Target, the large ribosomal subunit protein bL17: MRHRKKGRHLNKSVSHRKALFKNLCFSLIKHEMIRTTLSKAKELRHYIEPLITLSKKDTVSNRRLAFNKIPSKEIVAKLFTELGHRYLMRNGGYIRIIKQRLRPGDNAIIALVLLA

Starting minibinder, 92 residues: EEPVSAEELAAAVAELTPKMKEAVALAEELGIEEEEEEDGDGPFDPKAYKEVYQMLVEQAQTSPDLPLVYRKVKLFATVVQESIAALKAALQ

Backbone model:
């Protein structure tokens, strides 16, 4: 073998899915309103809500845990300085999913996802 | 990256307002009743869209983060415009 490539994850579908939802969480925290398919929106709830719950207690340990999920200093900072305080008195229900119809006959339902 | 002025944000909200009125009027004209939802198609929900619109108008007046609200207003305007197109197609 004359060419070497960097290693790849053997289970690409699992890694692709984790990367997809990492990017969706990034976008939702940054922009606070995003569009995606309804199925992805429903699943995104399971990724984003633990992050917001984690952010309610601002510790070095919790910031490290959040950074492991979303490796961005900007997003971790926003999560702990803004969102944690915003939702401190709320237990769950941090996102709202609103269905959108783009075209008749389309099998994919697009949803608008926003921070409540 | 570019800063957004209060005037640019106000203009974006002003563009959104007539689109919201049109979308609501089209949904009402269609008379979409709960029975049509039985066909597996979810209808445009005017109440949900109005609530988002009202939230954005309030944030445009109160939020210190003008670029963030501006991006949300522009995204929602796109969503509303696409809904208008779908509602007009259904009226045929």
């Amino acid at each position: 073998m004359r060419h070497r490539k960097k290693g790849r994850h053997l289970n690409k579908s699992v890694s692709h899915r984790k990367a997809l939802f990492k990017n969706l969480c990034f976008s939702l925290i940054k922009h606070e309103m995003i569009r995606t398919t309804l199925s992805k929106a429903k699943e995104l709830r399971h990724y984003i809500e633990p992050l917001i719950t984690l952010s309610k207690k601002d510790t070095v340990s919790n910031r490290r845990l959040a950074f492991n999920k979303i490796p961005s200093k900007e997003i971790v900072a926003k999560l702990f300085t803004e969102l944690g305080h915003r939702y401190l008195m709320r237990n769950g229900g941090y996102i709202r999913i609103i269905k959108q119809r783009l075209r008749p006959g389309d099998n994919a339902i697009i949803a608008l996802v926003l921070l409540a | 990256e570019e800063p957004v002025s209060a005037e640019e944000l106000a203009a974006a909200v002003a563009e959104l307002t007539p689109k919201m009125k049109e979308a609501v009027a089209l949904a009402e004209e269609l008379g979409i009743e709960e029975e049509e939802e039985e066909d597996g198609d979810g209808p445009f929900d005017p109440k949900a869209y109005k609530e988002v619109y009202q939230m954005l108008v309030e944030q445009a007046q109160t939020s210190p983060d003008l670029p963030l609200v501006y991006r949300k207003v522009k995204l929602f305007a796109t969503v509303v415009q696409e809904s208008i197109a779908a509602l007009k197609a259904a009226l045929q």

The site spanned the target's strand residues Met33 to Arg35, Arg96 to Leu102, Leu112 and Leu114, with helical His31 and loop residue Glu32 at one edge. It mixed hydrophobic side chains with charged ones, and the binder met it chiefly through helices 2 and 3. All structures and binding outcomes here were computed, not measured. Each step modified the incumbent, the best design up to then, and was compared with it.

## Step 1: V52Y and E82Y

Together, V52Y and E82Y gave a severely compromised predicted affinity. In helix 2, Val52 had only grazed the target, whereas tyrosine packed against its Ile98 and Leu114. In helix 3, Tyr82 lay against the target's Gln100 and Arg101 but gave up the glutamate's salt bridge to Arg35 and hydrogen bond to Gln100. The binder shifted, and its Ala48, Met55 and Phe76 lost their packing. Either crowding or the lost polar bonds could have been responsible.

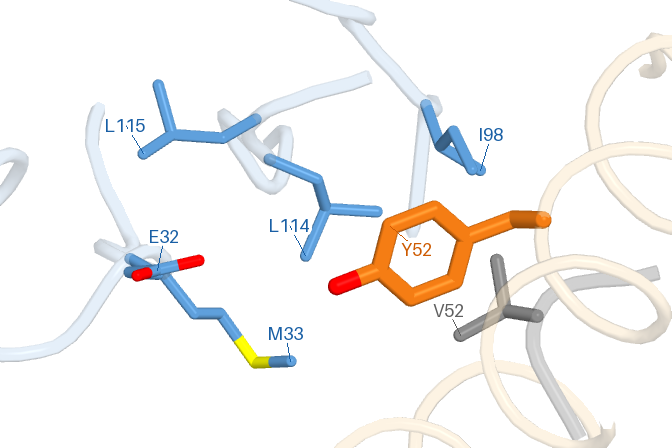
V52Y near the target's Met33, Ile98 and Leu114, with the old side chain gray, the new one orange and target residues blue. Here and below, any dashes link polar atoms that lie close in one sampled model; a bond that most other predictions lack is treated as absent in the text.

## Step 2: L68R and S83Y

Modelled binding for the L68R and S83Y variant was weaker than the incumbent's. Leu68, in helix 3, had rested on the target's His31 and Glu32. In a shifted pose, arginine kept only the Glu32 contact and met the target's Arg86, a like charge that may have repelled it. Tyr83, like the serine before it, merely brushed the target's Gln100.

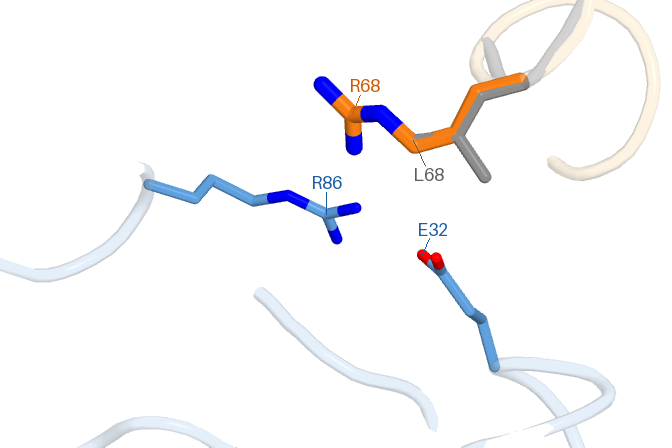
L68R beside the target's Glu32 and Arg86, with the old binder laid onto the new pose.

## Step 3: E51D and L68A

Following E51D and L68A, the complex showed greatly impaired binding in the prediction. Glu51, in helix 2, had formed a salt bridge with the target's Arg96, which the shorter aspartate did not keep. Ala68 likewise lost the leucine's contacts with the target's His31 and Glu32. With both side chains shortened at once, the cost could not be divided between them.

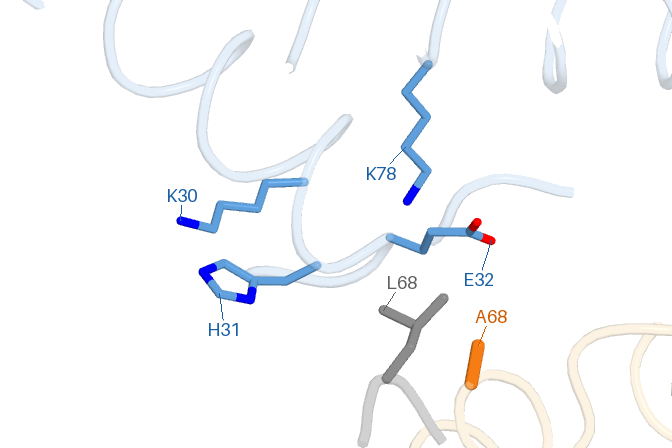
L68A with the target's Lys30, His31, Glu32 and Lys78.

## Step 4: L68M and L75W

Incorporating L68M and L75W was expected to reduce affinity. Met68 held the target's Glu32 but not His31. Leu75, in helix 3, had nestled against the target's Met33, Ile34, Arg35 and Leu112, and tryptophan exchanged Arg35 for Leu114. The pose moved and the binder's Met55 came off Leu114, so the large ring may have displaced existing packing.

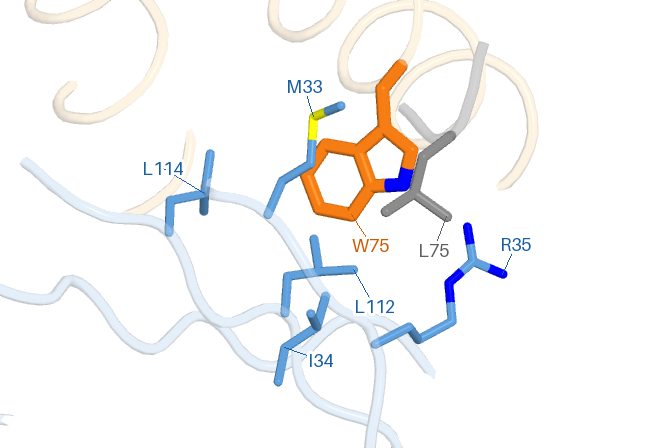
L75W among the target's Met33, Ile34, Arg35, Leu112 and Leu114.

## Step 5: L56Y

Introduced alone, L56Y compromised the predicted affinity. Leu56, in helix 2, had packed against the target's Met33, and tyrosine did the same. New contacts appeared elsewhere, including a salt bridge from the binder's Glu82 to the target's Arg101, so the contacts did not explain the decline.

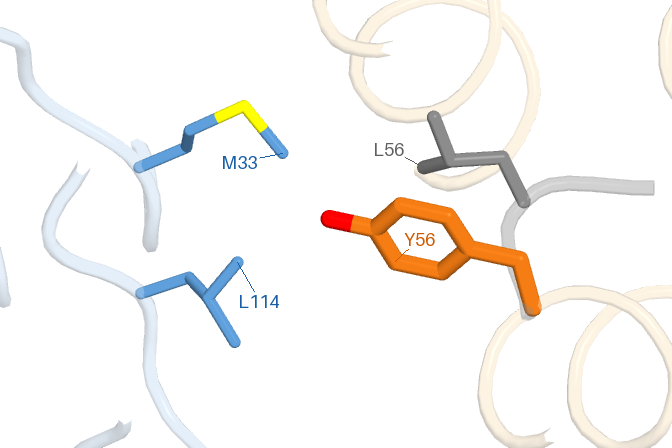
L56Y with the target's Met33 and Leu114.

## Step 6: D41F and L68F

Computed binding strength with D41F and L68F fell far below the incumbent's. Asp41, in a binder loop, had no stable partner, and phenylalanine only skimmed the target's Lys99. Phe68 lost the leucine's hold on the target's His31 and Glu32 without finding another. The binder moved, losing its Glu51 salt bridge and the packing of its Ala48 and Met55. Neither added ring had found a surface to cover.

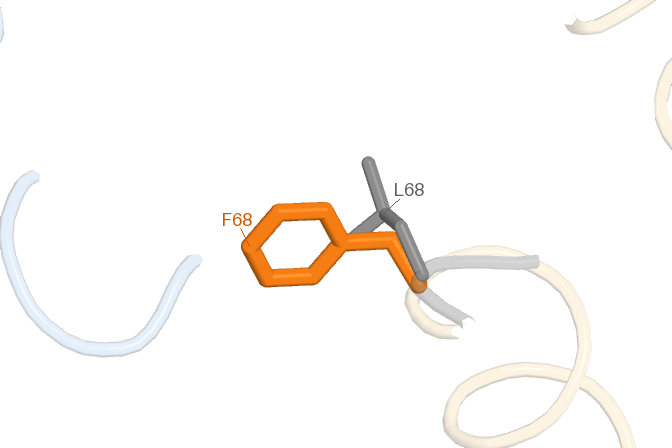
L68F, with the old binder laid onto the new pose and no target residue close enough to draw.

## Step 7: F76L and A86M

After F76L and A86M, both in helix 3, modelled binding was impaired. Phe76 had packed against the target's Leu112, but the smaller leucine only grazed Ile98. Met86 settled against the target's Arg101, which alanine had scarcely reached. The pose shifted, costing the binder its Ala48 and Met55 packing and its Glu82 bridge to the target's Arg35. The added contact apparently could not offset these losses.

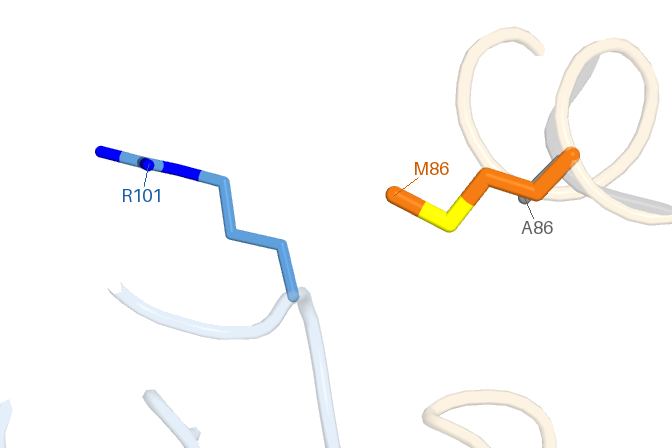
A86M beside the target's Arg101, with the old binder laid onto the new pose.

## Step 8: L68I

L68I was predicted to reduce affinity. Leucine's packing on the target's His31 and Glu32 gave way to glancing contacts with Lys30, His31 and Lys78. Isoleucine is the same size and similarly hydrophobic, but branches nearer the backbone, so this single substitution suggested that shape mattered here.

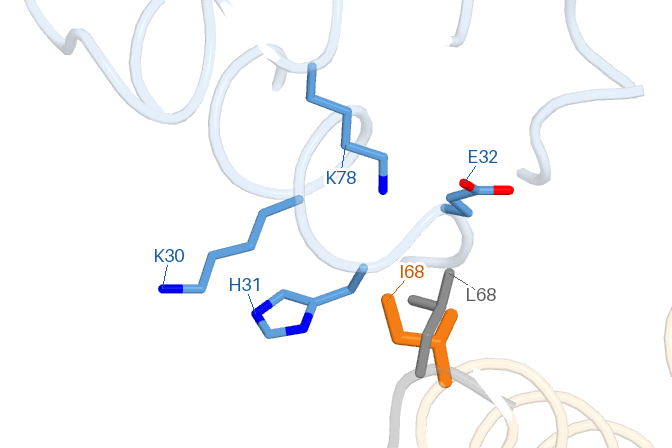
L68I with the target's Lys30, His31, Glu32 and Lys78.

## Step 9: V52F and E82N

The pair V52F and E82N left predicted affinity badly compromised. Phe52 reached the target's Arg96, Ile98 and Leu114, while the binder's Ala48 lost Ile98. Neutral Asn82 still touched the target's Gln100 but lacked the hydrogen bond and the Arg35 salt bridge. As in step 1, a ring at 52 came with loss of the acid at 82, leaving their effects entangled.

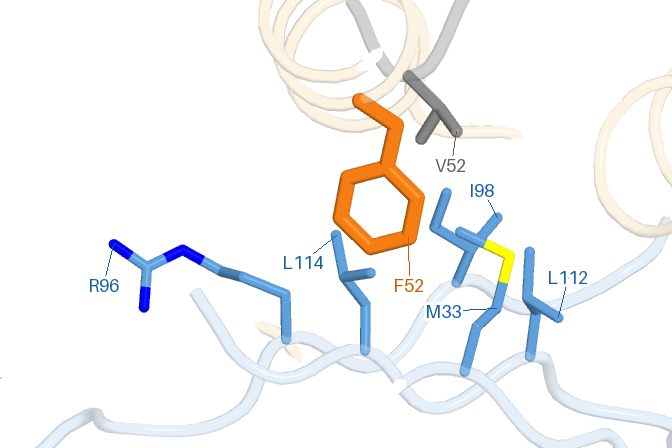
V52F among the target's Met33, Arg96, Ile98, Leu112 and Leu114.

## Step 10: V52T

The V52T variant seemed, by computation, to bind far more weakly than the incumbent. Threonine packed against the target's Ile98 and Leu114, where valine had only brushed Met33 and Ile98. It resembles valine in shape but swaps a methyl for a hydroxyl, which may have been costly to bury among hydrophobic side chains. All three replacements at 52 made closer contact, yet none belonged to an improved design.

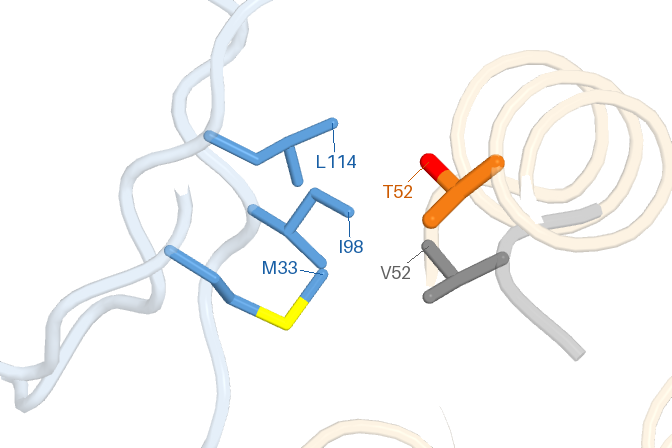
V52T with the target's Met33, Ile98 and Leu114.

## Step 11: L56F

Following L56F, the modelled complex showed impaired binding. Phenylalanine kept leucine's contact with the target's Met33, but the pose shifted and the binder's Lys72 stopped packing on the target's Glu32. Taken with L56Y, this suggested that an aromatic ring fitted less well than leucine, with or without a hydroxyl.

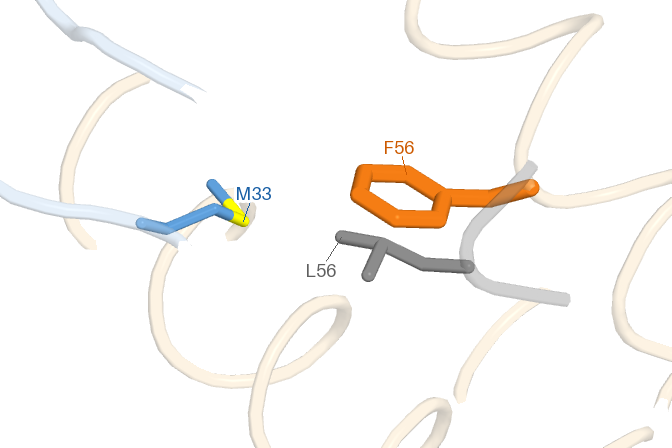
L56F against the target's Met33.

## Step 12: L68R

Incorporating L68R by itself was expected to reduce affinity sharply. Arginine formed salt bridges with the target's Glu32 and Glu82, but left His31 and lay near the positive Lys78 and Arg86. The binder's Ala48 also lost the target's Ile98. Repulsion and lost packing plausibly outweighed the bridges. Why the decline was milder alongside S83Y in step 2 was unclear.

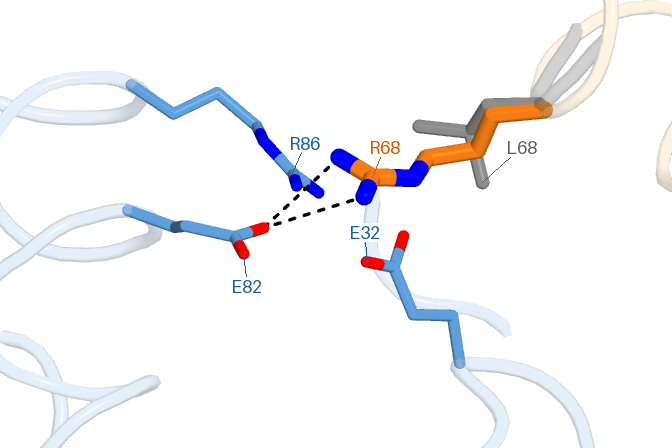
L68R with the target's Glu32, Glu82 and Arg86, the old binder laid onto the new pose.

## Step 13: K72F

K72F gave a greatly compromised predicted affinity. Lys72, in helix 3, had packed against the target's Glu32 and Met33 and formed a salt bridge with Glu32. Lysine suits such a spot because it carries a charge at the end of a hydrocarbon stem. The phenylalanine variant could not be placed reliably on the target, so its contacts were unknown.

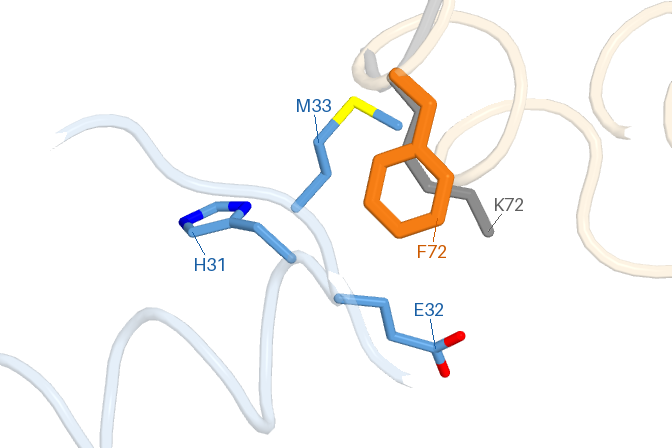
K72F near the target's His31, Glu32 and Met33, with the variant laid onto the earlier design's pose.

## Step 14: D41Q and L68W

Predicted binding for the D41Q and L68W variant was much weaker than the incumbent's. Gln41 made only a fleeting approach to the target's Lys99. Trp68 packed against the target's Glu32 and Arg86 but, like every replacement for Leu68, did not keep the packing on His31. New polar bonds from the binder's Glu38 and Gly42 did not rescue the design.

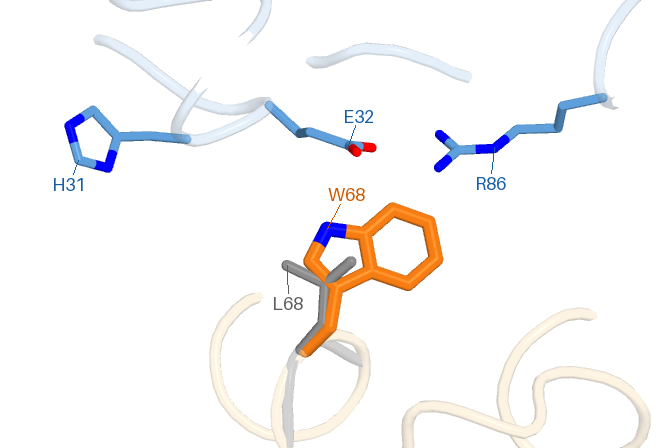
L68W with the target's His31, Glu32 and Arg86, the old binder laid onto the new pose.

## Step 15: K72V

After K72V, computed binding was severely impaired. Again no trustworthy pose emerged. Neither a large nor a small hydrophobic residue had stood in for lysine, which pointed to its reach and its salt bridge with the target's Glu32 as an anchor.

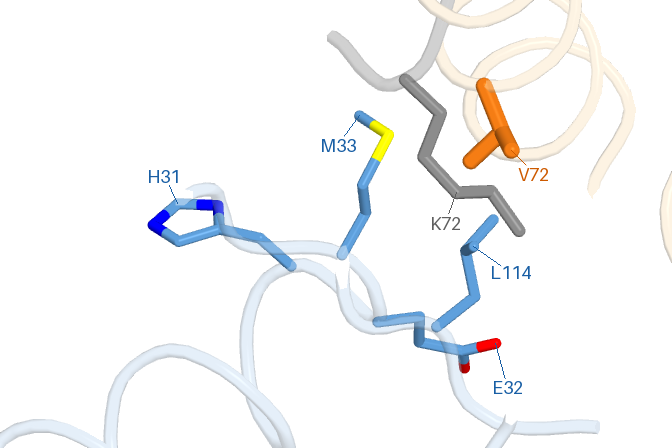
K72V with the target's His31, Glu32, Met33 and Leu114.

## Step 16: E51K

Incorporating E51K was predicted to boost affinity, and the variant became the incumbent. The glutamate's salt bridge to the target's Arg96 disappeared, and lysine found no lasting partner, so the contacts did not account for the gain. The bridge appeared dispensable, which hinted that L68A had contributed to the loss in step 3.

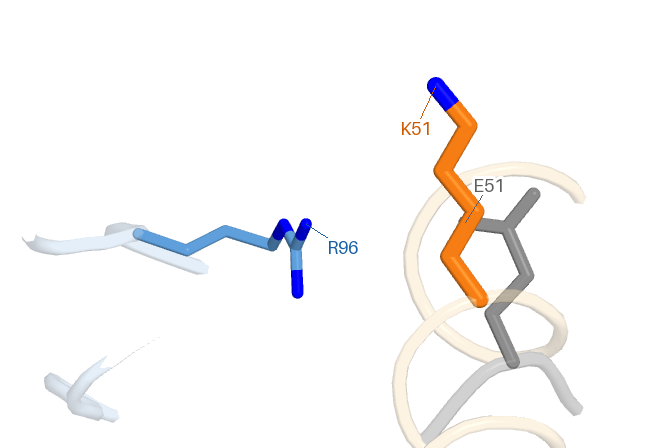
E51K and the target's Arg96.

## Step 17: P43L and D45N

Added to the E51K design, the loop substitutions P43L and D45N improved predicted affinity and were carried forward. Pro43 had packed only against the target's Arg101, whereas leucine reached Lys99, Arg101, Leu102 and Ile109. It could plausibly cover both the hydrophobic side chains and the stems of the basic ones. Position 45 had no stable target contact before or after. The broader packing was an attractive explanation, but neither substitution was tested alone.

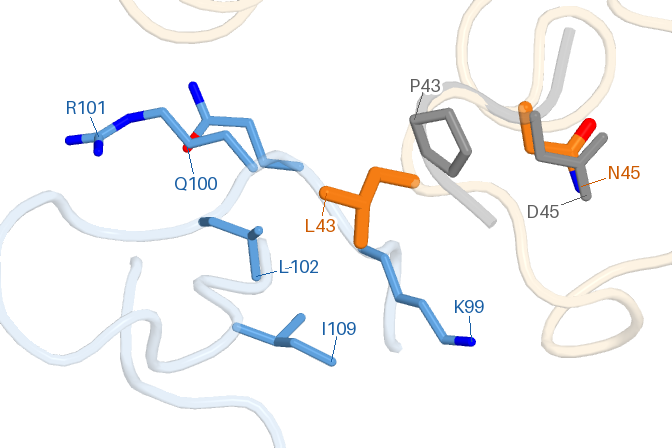
P43L and D45N with the target's Lys99, Gln100, Arg101, Leu102 and Ile109.

## Step 18: L66R

Modelled binding strength with L66R was about level with the incumbent's, and the substitution was not kept. Neither leucine nor arginine at this helix 3 position engaged the target steadily, which probably explained the tolerance.

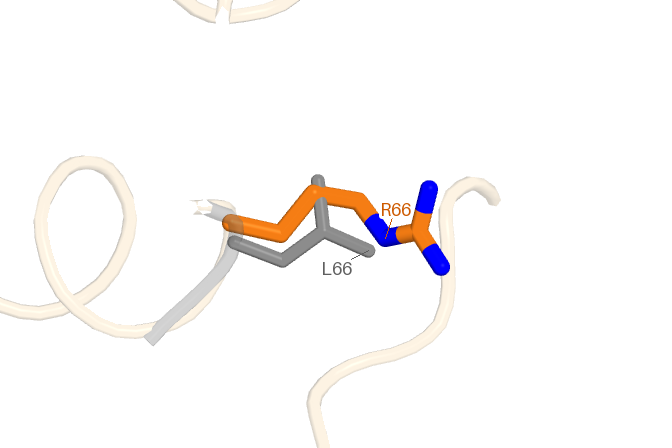
L66R, with no target residue close enough to draw.

## Step 19: E33K

Following E33K, predicted binding was essentially unchanged, and the incumbent stayed. This binder loop position had no regular target partner with either charge, consistent with the reversal mattering little.

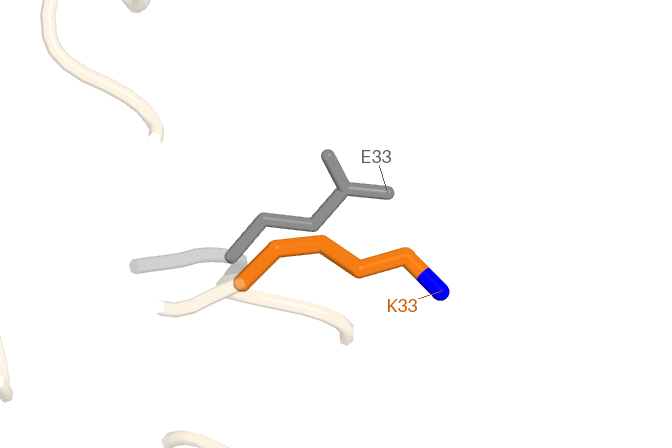
E33K, with no target residue near enough to show.

## What the target wanted

The best design came from step 17 and carried P43L, D45N and E51K: EEPVSAEELAAAVAELTPKMKEAVALAEELGIEEEEEEDGDGLFNPKAYKKVYQMLVEQAQTSPDLPLVYRKVKLFATVVQESIAALKAALQ

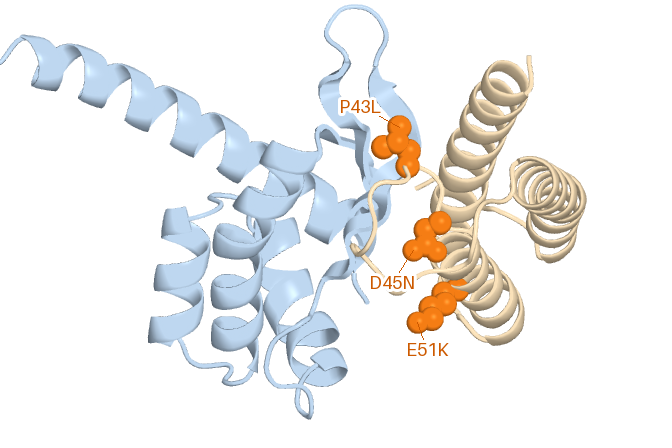
The whole final complex, with the target pale blue, the binder pale orange and side chains that differ from the start as orange spheres.

Its predicted binding was far better than the starting design's, and its interface was modelled with confidence. The predictions favored a hydrophobic center, with the binder's Ala48 and Tyr49 on the target's Ile98, Val52 and Met55 on Leu114, Leu56 and Leu75 on Met33, and Phe76 on Leu112. Single substitutions supported valine over polar threonine at 52 and leucine over aromatics at 56.

At one edge, they favored binder Leu68 against the target's His31 and Glu32, and a long, positive side chain at 72 to pair with Glu32. At the other, the best design kept an acid at 82 for the target's Arg35, Gln100 and Arg101, and a backbone hydrogen bond from Val79 to Gln100, though neither position was tested alone. In the binder's loop, Glu38 paired with the target's Arg45 and the Gly40 backbone bonded to Lys99.

The predicted gains came from lysine at 51 and from leucine at 43, filling the target's patch around Leu102 and Ile109, together with asparagine at 45. The predictions argued against replacing Leu68 or Lys72, adding bulky rings to the center, or assuming that an extra contact or salt bridge meant tighter binding.